# Side-chain replacements in a nanobody against a RelE/ParE family toxin

The target was a RelE/ParE family toxin from a type II toxin-antitoxin system of Actinomycetota, possibly a single domain of the full protein. The modelled site combined its N-terminal loop and strand with neighbouring helices.

Target sequence: MNPTDVELHDEIEAWLSRLGQRDWDRVAVIIDRLATSGAAVRMPLSRSLGDGLFELRFTLRQTARRITYRFTKDGRIVLLTTFRKQRGNERHEVARAKRVAAQCAIEYP

Starting nanobody: AVQLQASGGGFVQPGGSLRLSCAASGFKVDLFTMGWFRQAPGKEREFVSSIIAGSGSTNYADSVKGRFTISRDNSKNTVYLQMNSLRAEDTATYYCAKARTLLDLVNYGYWGQGTQVTVSS

Predicted structure:
């Protein structure tokens, strides 16, 4: 089975470009696992945030990392935002991701 | 939106050279494996060359090794195929393509329109 196409919003492109090779390799494996599983991916790797928004959940450099994503109508995956999970920041980051997802959906239904 | 614009094809005599360009937009060429493929009339599309995400390691079909060189220029977001010592059997439409995922080496999800390379005396 062919993996789902992955597209990267500007924030994700910038973040990936700043990673050292070892971190890049780890993140790429996780993103490719998502692409291979598509809509079948579930906890603990992925969590629904409502409104068609999802988050990848993983550890990078011993810290909890999140990448938010959505599916397009034609079945592609668009990675939208990323953040380190910290005390008290998740509500703010989820709200931000929902705003980015809404704008993305206007441009790429 | 992902777009790939291949150019640089043309007519060339055997032994000649051409350089193909694949200008990309909507993604960064160093974050995905990029490939060149070709298709001659009546034949299936075949792999020519690829350049691996991140590392930039390259792969070539046996039929083009030593004659073709794939490269990329991240500042111009462009992939190139330098084709030297061209032969009649290199005549084909050449396509550039973007891999589906970051580590995928063989599955390509986006394809540019082709550029025609014709090698004849």
């Amino acid at each position: 089975m062919n993996p789902t196409d992955v597209e990267l919003h500007d924030e994700i492109e910038a973040w990936l470009s700043r990673l050292g090779q070892r971190d890049w390799d780890r993140v790429a494996v996780i993103i490719d696992r998502l692409a291979t599983s598509g809509a079948a991916v579930r906890m603990p790797l992925s969590r629904s945030l409502g409104d068609g928004l999802f988050e990848l959940r993983f550890t990078l450099r011993q810290t909890a990392r999140r990448i938010t994503y959505r599916f397009t109508k034609d079945g592609r995956i668009v990675l939208l935002t990323t953040f380190r999970k910290q005390r008290g920041n998740e509500r703010h980051e989820v709200a931000r991701a929902k705003r980015v997802a809404a704008q993305c959906a206007i441009e790429y239904p | 939106a992902v777009q790939l614009q291949a150019s640089g094809g043309g007519f060339v005599q055997p032994g000649g050279s051409l350089r193909l360009s694949c200008a990309a937009s909507g993604f960064k060429v160093d974050l995905f494996t990029m490939g060149w493929f070709r298709q001659a009339p009546g034949k299936e599309r075949e792999f020519v060359s690829s350049i691996i995400a991140g590392s930039g390691s390259t792969n070539y079909a046996d039929s083009v090794k030593g004659r073709f060189t794939i490269s990329r220029d991240n500042s111009k977001n462009t992939v190139y195929l330098q084709m030297n010592s061209l032969r009649a059997e290199d005549t084909a439409t050449y396509y550039c393509a973007k891999a589906r995922t970051l580590l995928d080496l063989v599955n390509y999800g986006y394809w540019g329109q082709g550029t025609q390379v014709t090698v004849s005396s």

Residues are numbered sequentially along each chain, not by an antibody scheme, and CDR1, CDR2 and CDR3 are the nanobody's binding loops. All structures, and the effect of every replacement, were computed predictions rather than measurements. Each step was made from, and compared with, the best design so far, called the template.

## Step 1: K98Y

K98Y, at the base of CDR3, scored far below the starting design. The binder's Lys98 had donated a hydrogen bond to the backbone of target Val6, and with tyrosine the nanobody could not be placed reliably. A rigid ring may have fitted badly where a flexible chain had reached the strand.

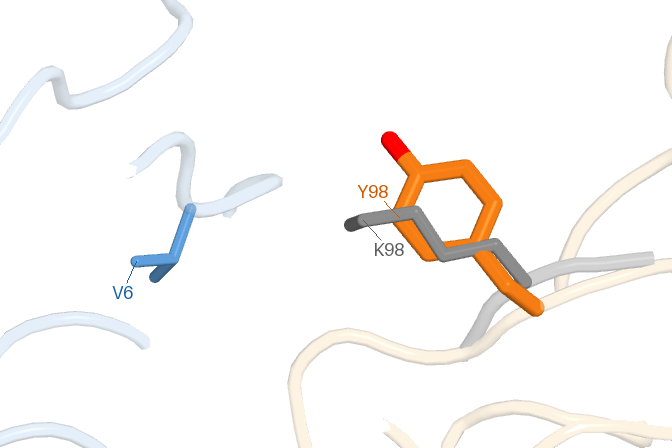
K98Y overlaid on the earlier pose near target Val6, with the old side chain gray, the new one orange and target residues blue. Throughout, dashed lines are the polar contacts of just the one model drawn; the text counts only contacts that most of the models share.

## Step 2: G109R

G109R in CDR3 scored about level with the template and was not kept. Glycine had only grazed target Asp5, whereas arginine formed a salt bridge with it. However, binder Lys28 and Lys98 lost their hydrogen bonds to the target, and binder Arg100 stopped packing against Asp5, which may have cancelled the gain.

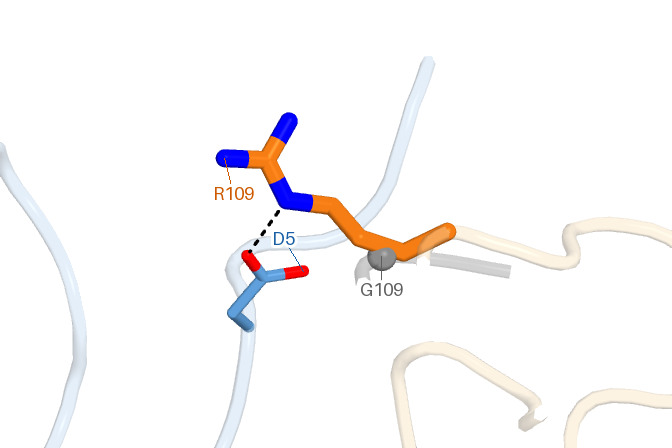
G109R beside target Asp5.

## Step 3: L102H

The CDR3 replacement L102H gave a much poorer predicted binder. Leucine had rested against Trp24, Ala28 and Ile31 on a target helix, with its backbone hydrogen-bonded to target Asp32. The variant had no dependable pose, suggesting that a polar ring suited this hydrophobic patch badly.

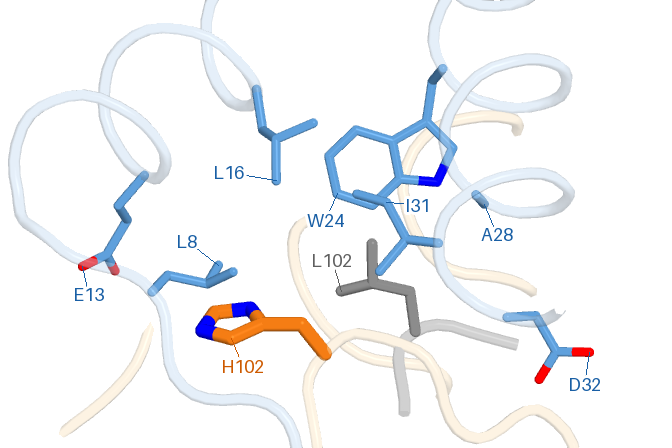
L102H among target residues including Trp24, Ala28, Ile31 and Asp32.

## Step 4: T101M

T101M in CDR3 was expected to enhance affinity, and the variant became the template. Methionine gave up threonine's hydrogen bond to target Asp32 and its contact with Pro3, but still lay against Val6, Asp32 and Ala35. Binder Phe32 also gained contact with target Val6, so better nonpolar packing may have outweighed the lost bond.

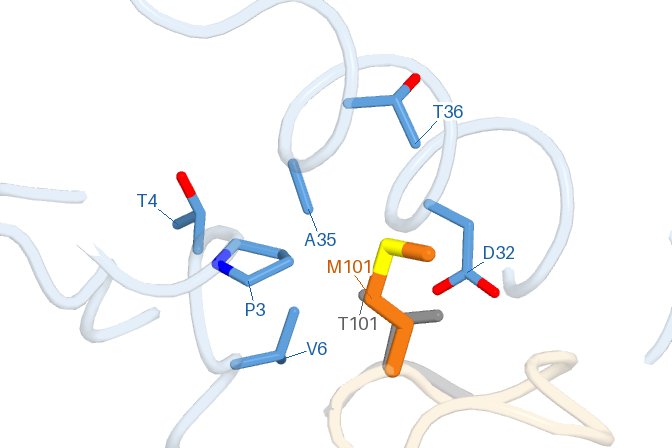
T101M with target Pro3, Val6, Asp32 and Ala35.

## Step 5: K28S and L103F

Together, K28S in CDR1 and L103F in CDR3 scored far below the template. Binder Lys28 had touched target Glu13, while binder Leu103 had nestled among target Trp24, Ala28, Val29 and Asp32. No trustworthy complex emerged. Phenylalanine may have been too bulky for that helix face, but its effect could not be separated from the serine's.

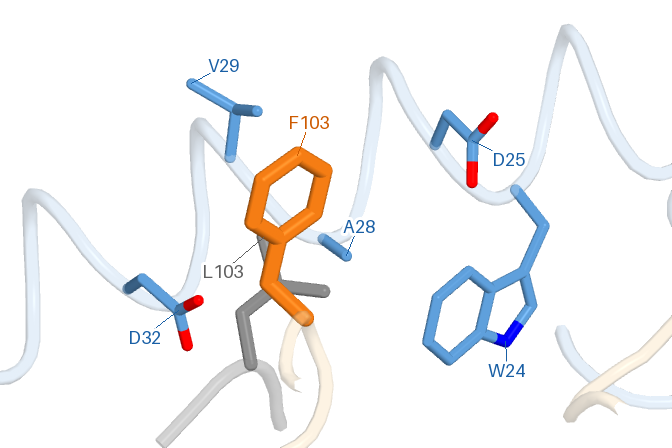
L103F near target Trp24, Ala28, Val29 and Asp32.

## Step 6: F32W and M101R

Pairing F32W in CDR1 with M101R was expected to reduce affinity sharply. Tryptophan kept phenylalanine's contacts with target Val6 and Leu8. Arginine left Val6 but formed a salt bridge with target Asp32 and a hydrogen bond to Thr36. Meanwhile, binder Arg100 and Leu102 lost their backbone hydrogen bonds, and binder Leu103 lost contact with target Trp24. The new polar contacts apparently came with a less well seated CDR3, though either replacement could have caused that.

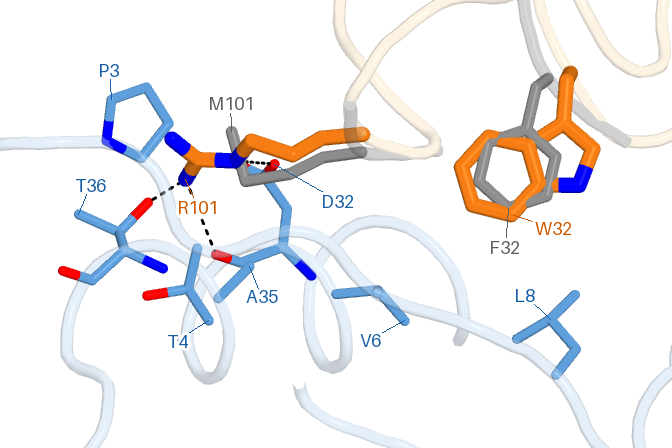
M101R and F32W with target Val6, Leu8, Asp32 and Thr36.

## Step 7: R100T and L103T

The CDR3 pair R100T and L103T made a poorer predicted binder. Binder Thr100 preserved the backbone hydrogen bond with target Val6 but lacked arginine's salt bridge to Asp5. Binder Thr103 added a hydrogen bond to target Asp32 while losing leucine's packing on Ala28, Val29 and Asp32. Lost charge, lost hydrophobic surface or both could explain the result.

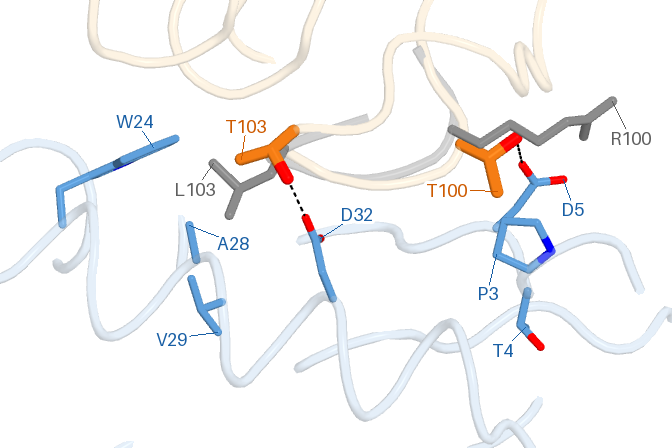
R100T and L103T with target Asp5, Trp24, Ala28, Val29 and Asp32.

## Step 8: R100Y

On its own, R100Y scored below the template. Tyrosine still lay against target Pro3 and Asp5, but the salt bridge to Asp5 and the backbone bond with Val6 both disappeared. A new hydrogen bond from binder Tyr110 to target Asp5 seemingly did not compensate.

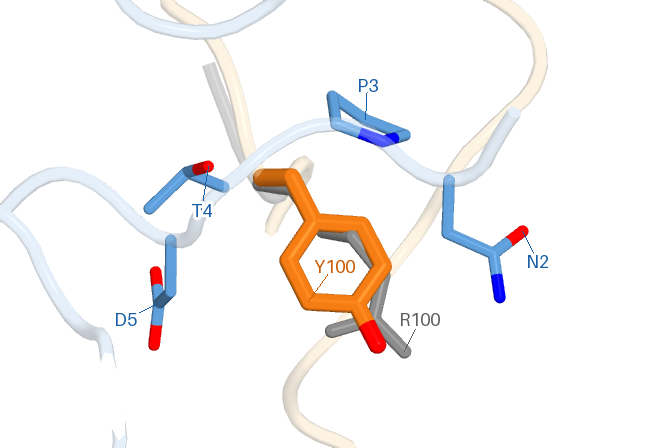
R100Y beside target Asn2, Pro3, Thr4 and Asp5.

## Step 9: G26H and M101K

With G26H in CDR1 and M101K, the design was a far poorer predicted binder. Binder Gly26 had scarcely reached target Glu13, whereas binder Met101 had sat against target Val6, Asp32 and Ala35. The new pose was too uncertain to interpret. Taken with step 6, this hinted that a long cation was unwelcome at position 101, although neither was tested alone.

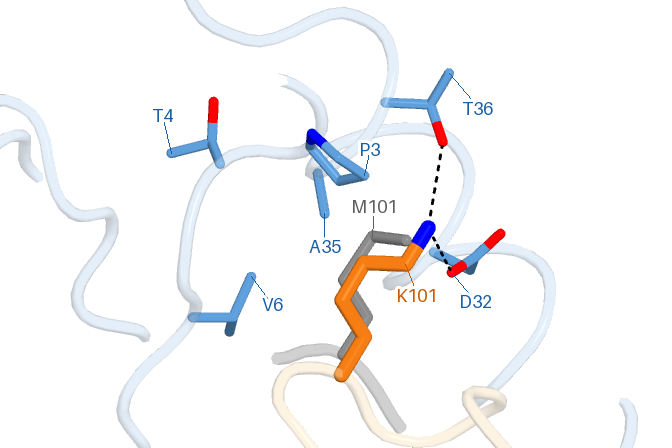
M101K near target Val6, Asp32 and Ala35.

## Step 10: L31I and L103F

A large drop in affinity was predicted for L31I in CDR1 combined with L103F. Isoleucine kept leucine's contact with target Glu13 but lost Leu8. Phenylalanine stayed on target Trp24, Ala28 and Val29, trading packing on Asp32 for Asp25. Both replacements remained hydrophobic, so shape probably mattered at one or both positions.

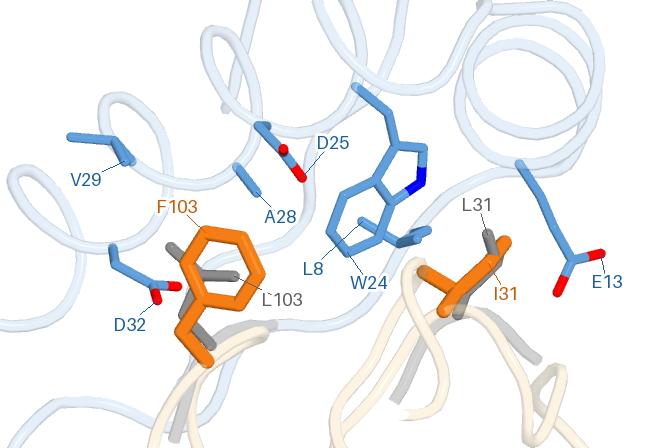
L103F and L31I with target Leu8, Glu13, Trp24, Asp25 and Asp32.

## Step 11: R100K

R100K left predicted affinity essentially unchanged, and the template kept arginine. Lysine retained the packing on target Pro3 and Asp5 and the backbone bond with Val6, though not the salt bridge. Set beside threonine and tyrosine, it suggested that a long, positive side chain mattered more than that particular bridge.

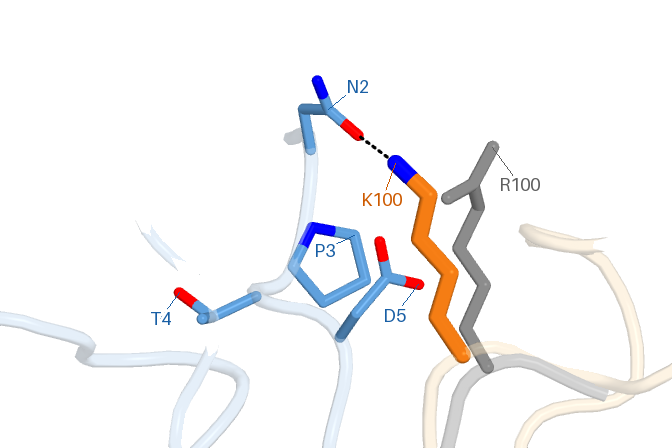
R100K alongside target Pro3 and Asp5.

## Step 12: G54D and L103V

G54D in CDR2, made together with L103V, was expected to reduce affinity. Where glycine had hardly met the target, aspartate hydrogen-bonded to Gln21 and leaned on Trp24. Valine kept the backbone bond to target Asp32 but none of leucine's packing. Its shorter reach was the likelier cause, though it was not isolated.

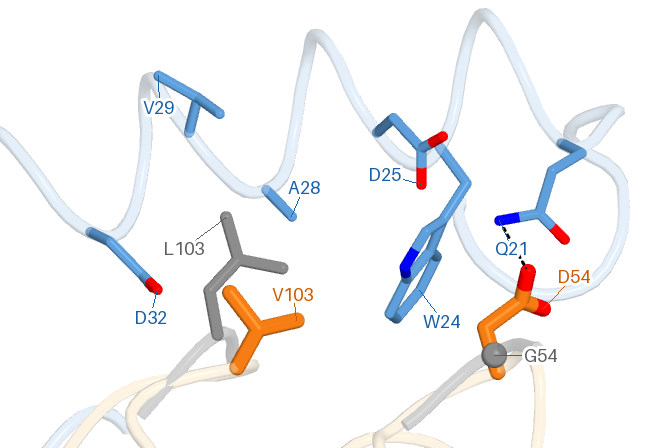
L103V and G54D with target Gln21, Trp24, Ala28, Val29 and Asp32.

## Step 13: K28L and F32H

The CDR1 replacements K28L and F32H scored above the template, and both were carried forward alongside Met101. Leucine touched target Glu13, as lysine had. Histidine kept phenylalanine's contact with target Leu8 but not Val6, and binder Leu102 lost contact with target Trp24. These contacts did not explain the gain, and neither replacement could be credited alone.

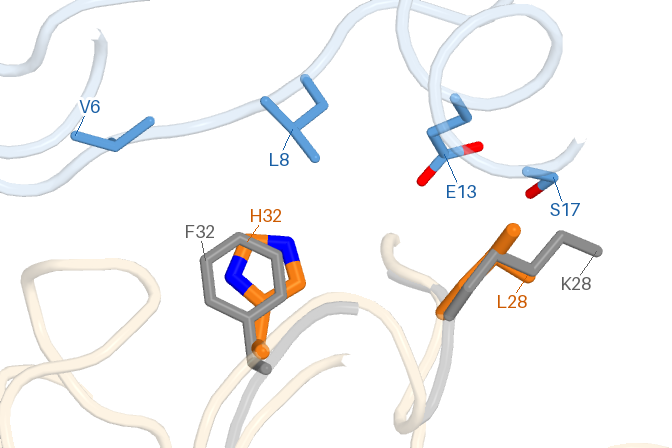
F32H and K28L with target Val6, Leu8, Glu13 and Ser17.

## Step 14: A53V and L103G

Combining A53V in CDR2 with L103G produced a much poorer predicted binder. In the template, Ala53 had touched target Trp24, and binder Leu103 had covered target Ala28 and Val29. The variant found no reliable placement. Glycine would remove that cover and loosen the loop, although crowding by valine might also have contributed.

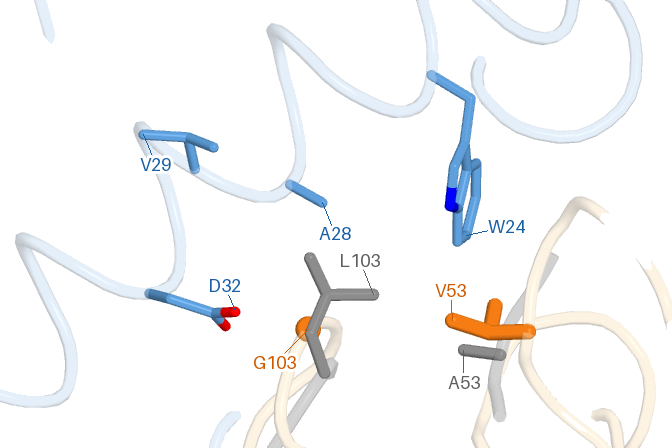
L103G and A53V near target Trp24, Ala28, Val29 and Asp32.

## Step 15: N107L

N107L in CDR3 scored below the template. Asparagine and leucine both rested against target Pro3, so the contacts offered no clear reason. The position may simply have suited a polar amide better than a hydrophobic group.

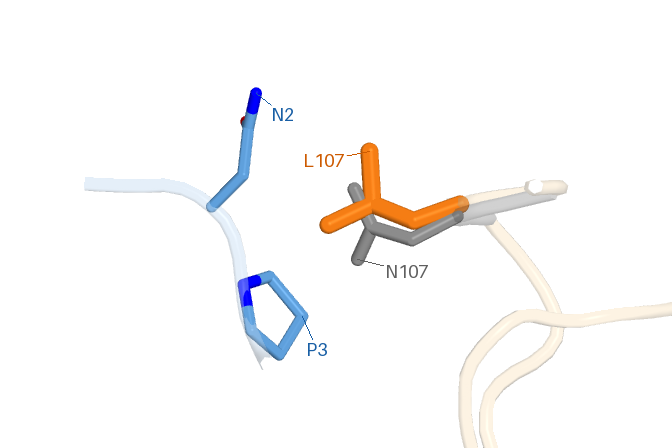
N107L beside target Asn2 and Pro3.

## Step 16: G54Y

G54Y was neither a better nor a poorer predicted binder, so glycine stayed. Tyrosine turned glancing contact with target Gln21 and Trp24 into packing, and it hydrogen-bonded to the target backbone at Leu19 and Gln21. As in step 2, new contacts did not guarantee a predicted gain.

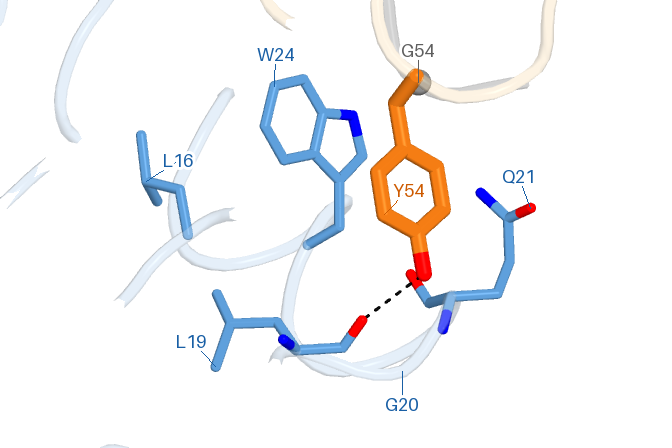
G54Y with target Leu19, Gly20, Gln21 and Trp24.

## Step 17: M101T and Y110D

M101T and Y110D, both in CDR3, gave a better predicted binder, which became the template. The restored threonine kept methionine's contacts with target Pro3, Asp32 and Ala35 and regained its hydrogen bond to Asp32. Binder Tyr110 had packed against target Asp5 and hydrogen-bonded to Glu7. Aspartate instead formed a salt bridge with target Arg76, despite lying near the like charge of Asp5.

Methionine had scored above threonine in step 4, which made the salt bridge a plausible source of the gain. However, CDR1 had changed since then, and Y110D was never tested alone.

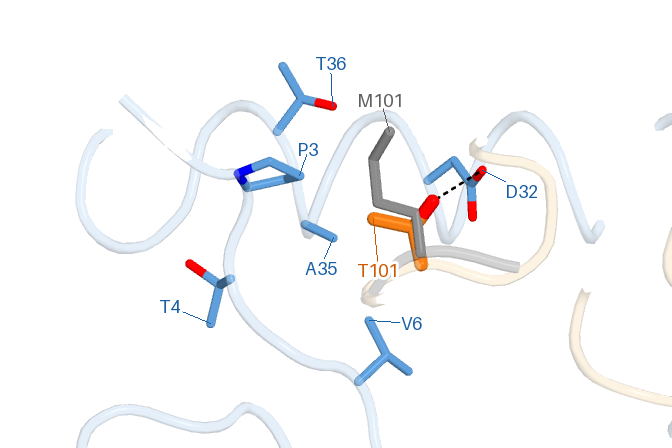
M101T with target Pro3, Asp32 and Ala35.

## Step 18: L31H and L102H

L31H with L102H was expected to reduce affinity greatly, and the template stood. Binder Leu31 had contacted target Leu8, Glu13, Leu16 and Trp24, while binder Leu102 had lain on target Ala28 and Ile31. The variant could not be positioned with confidence, perhaps because polar rings now faced largely hydrophobic surfaces. L102H alone had done similar damage in step 3, so the contribution of L31H remained unknown.

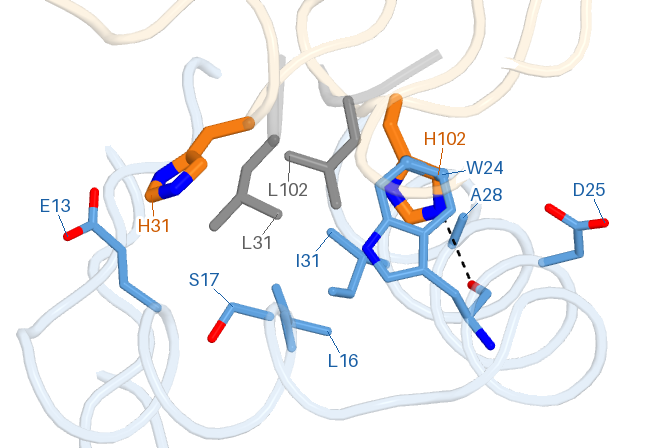
L102H and L31H near target Glu13, Leu16, Trp24, Ala28 and Ile31.

## The final design

The best design overall came from step 17. It carried K28L, F32H and Y110D, with position 101 back at its original threonine. It scored far above the starting nanobody, and its interface was predicted with confidence.

Final sequence: AVQLQASGGGFVQPGGSLRLSCAASGFLVDLHTMGWFRQAPGKEREFVSSIIAGSGSTNYADSVKGRFTISRDNSKNTVYLQMNSLRAEDTATYYCAKARTLLDLVNYGDWGQGTQVTVSS

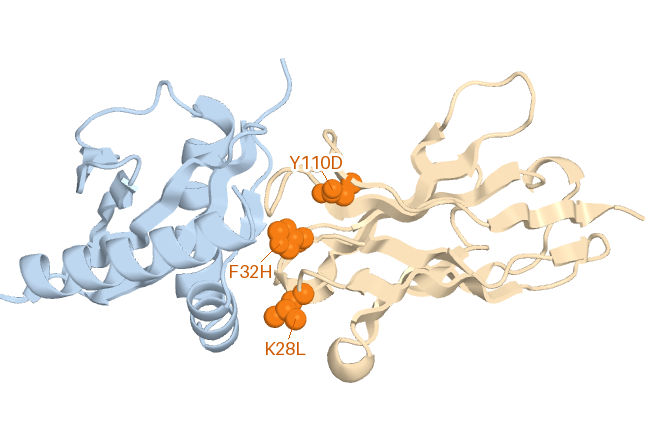
The final complex, with the target pale blue, the binder pale orange and the side chains that differ from the start as orange spheres.

## What this target wants from a binder

The predictions favored an interface centred on CDR3. Binder positions 102 and 103 did best as leucines, covering target Ala28, Val29 and Ile31 while their backbones bonded to Asp32. Position 100 suited arginine or lysine beside target Asp5, with its backbone paired to Val6. Position 101 accepted threonine or methionine, and position 107 preferred asparagine to leucine.

Around this core, the favored design placed its Leu31 against target Leu8, Leu16 and Trp24, its Leu28 on Glu13, its His32 on Leu8 and its Asp110 opposite Arg76. The last three arrived in paired replacements, so their individual value was uncertain.

The predictions argued most directly against tyrosine at binder positions 98 and 100, histidine at 102 and leucine at 107. Paired replacements also cautioned against positive charge at 101 and against smaller or aromatic side chains at 103. Extra contacts from positions 54 and 109 brought no predicted benefit, and new polar contacts did not make up for losing the leucine packing or backbone hydrogen bonds of CDR3.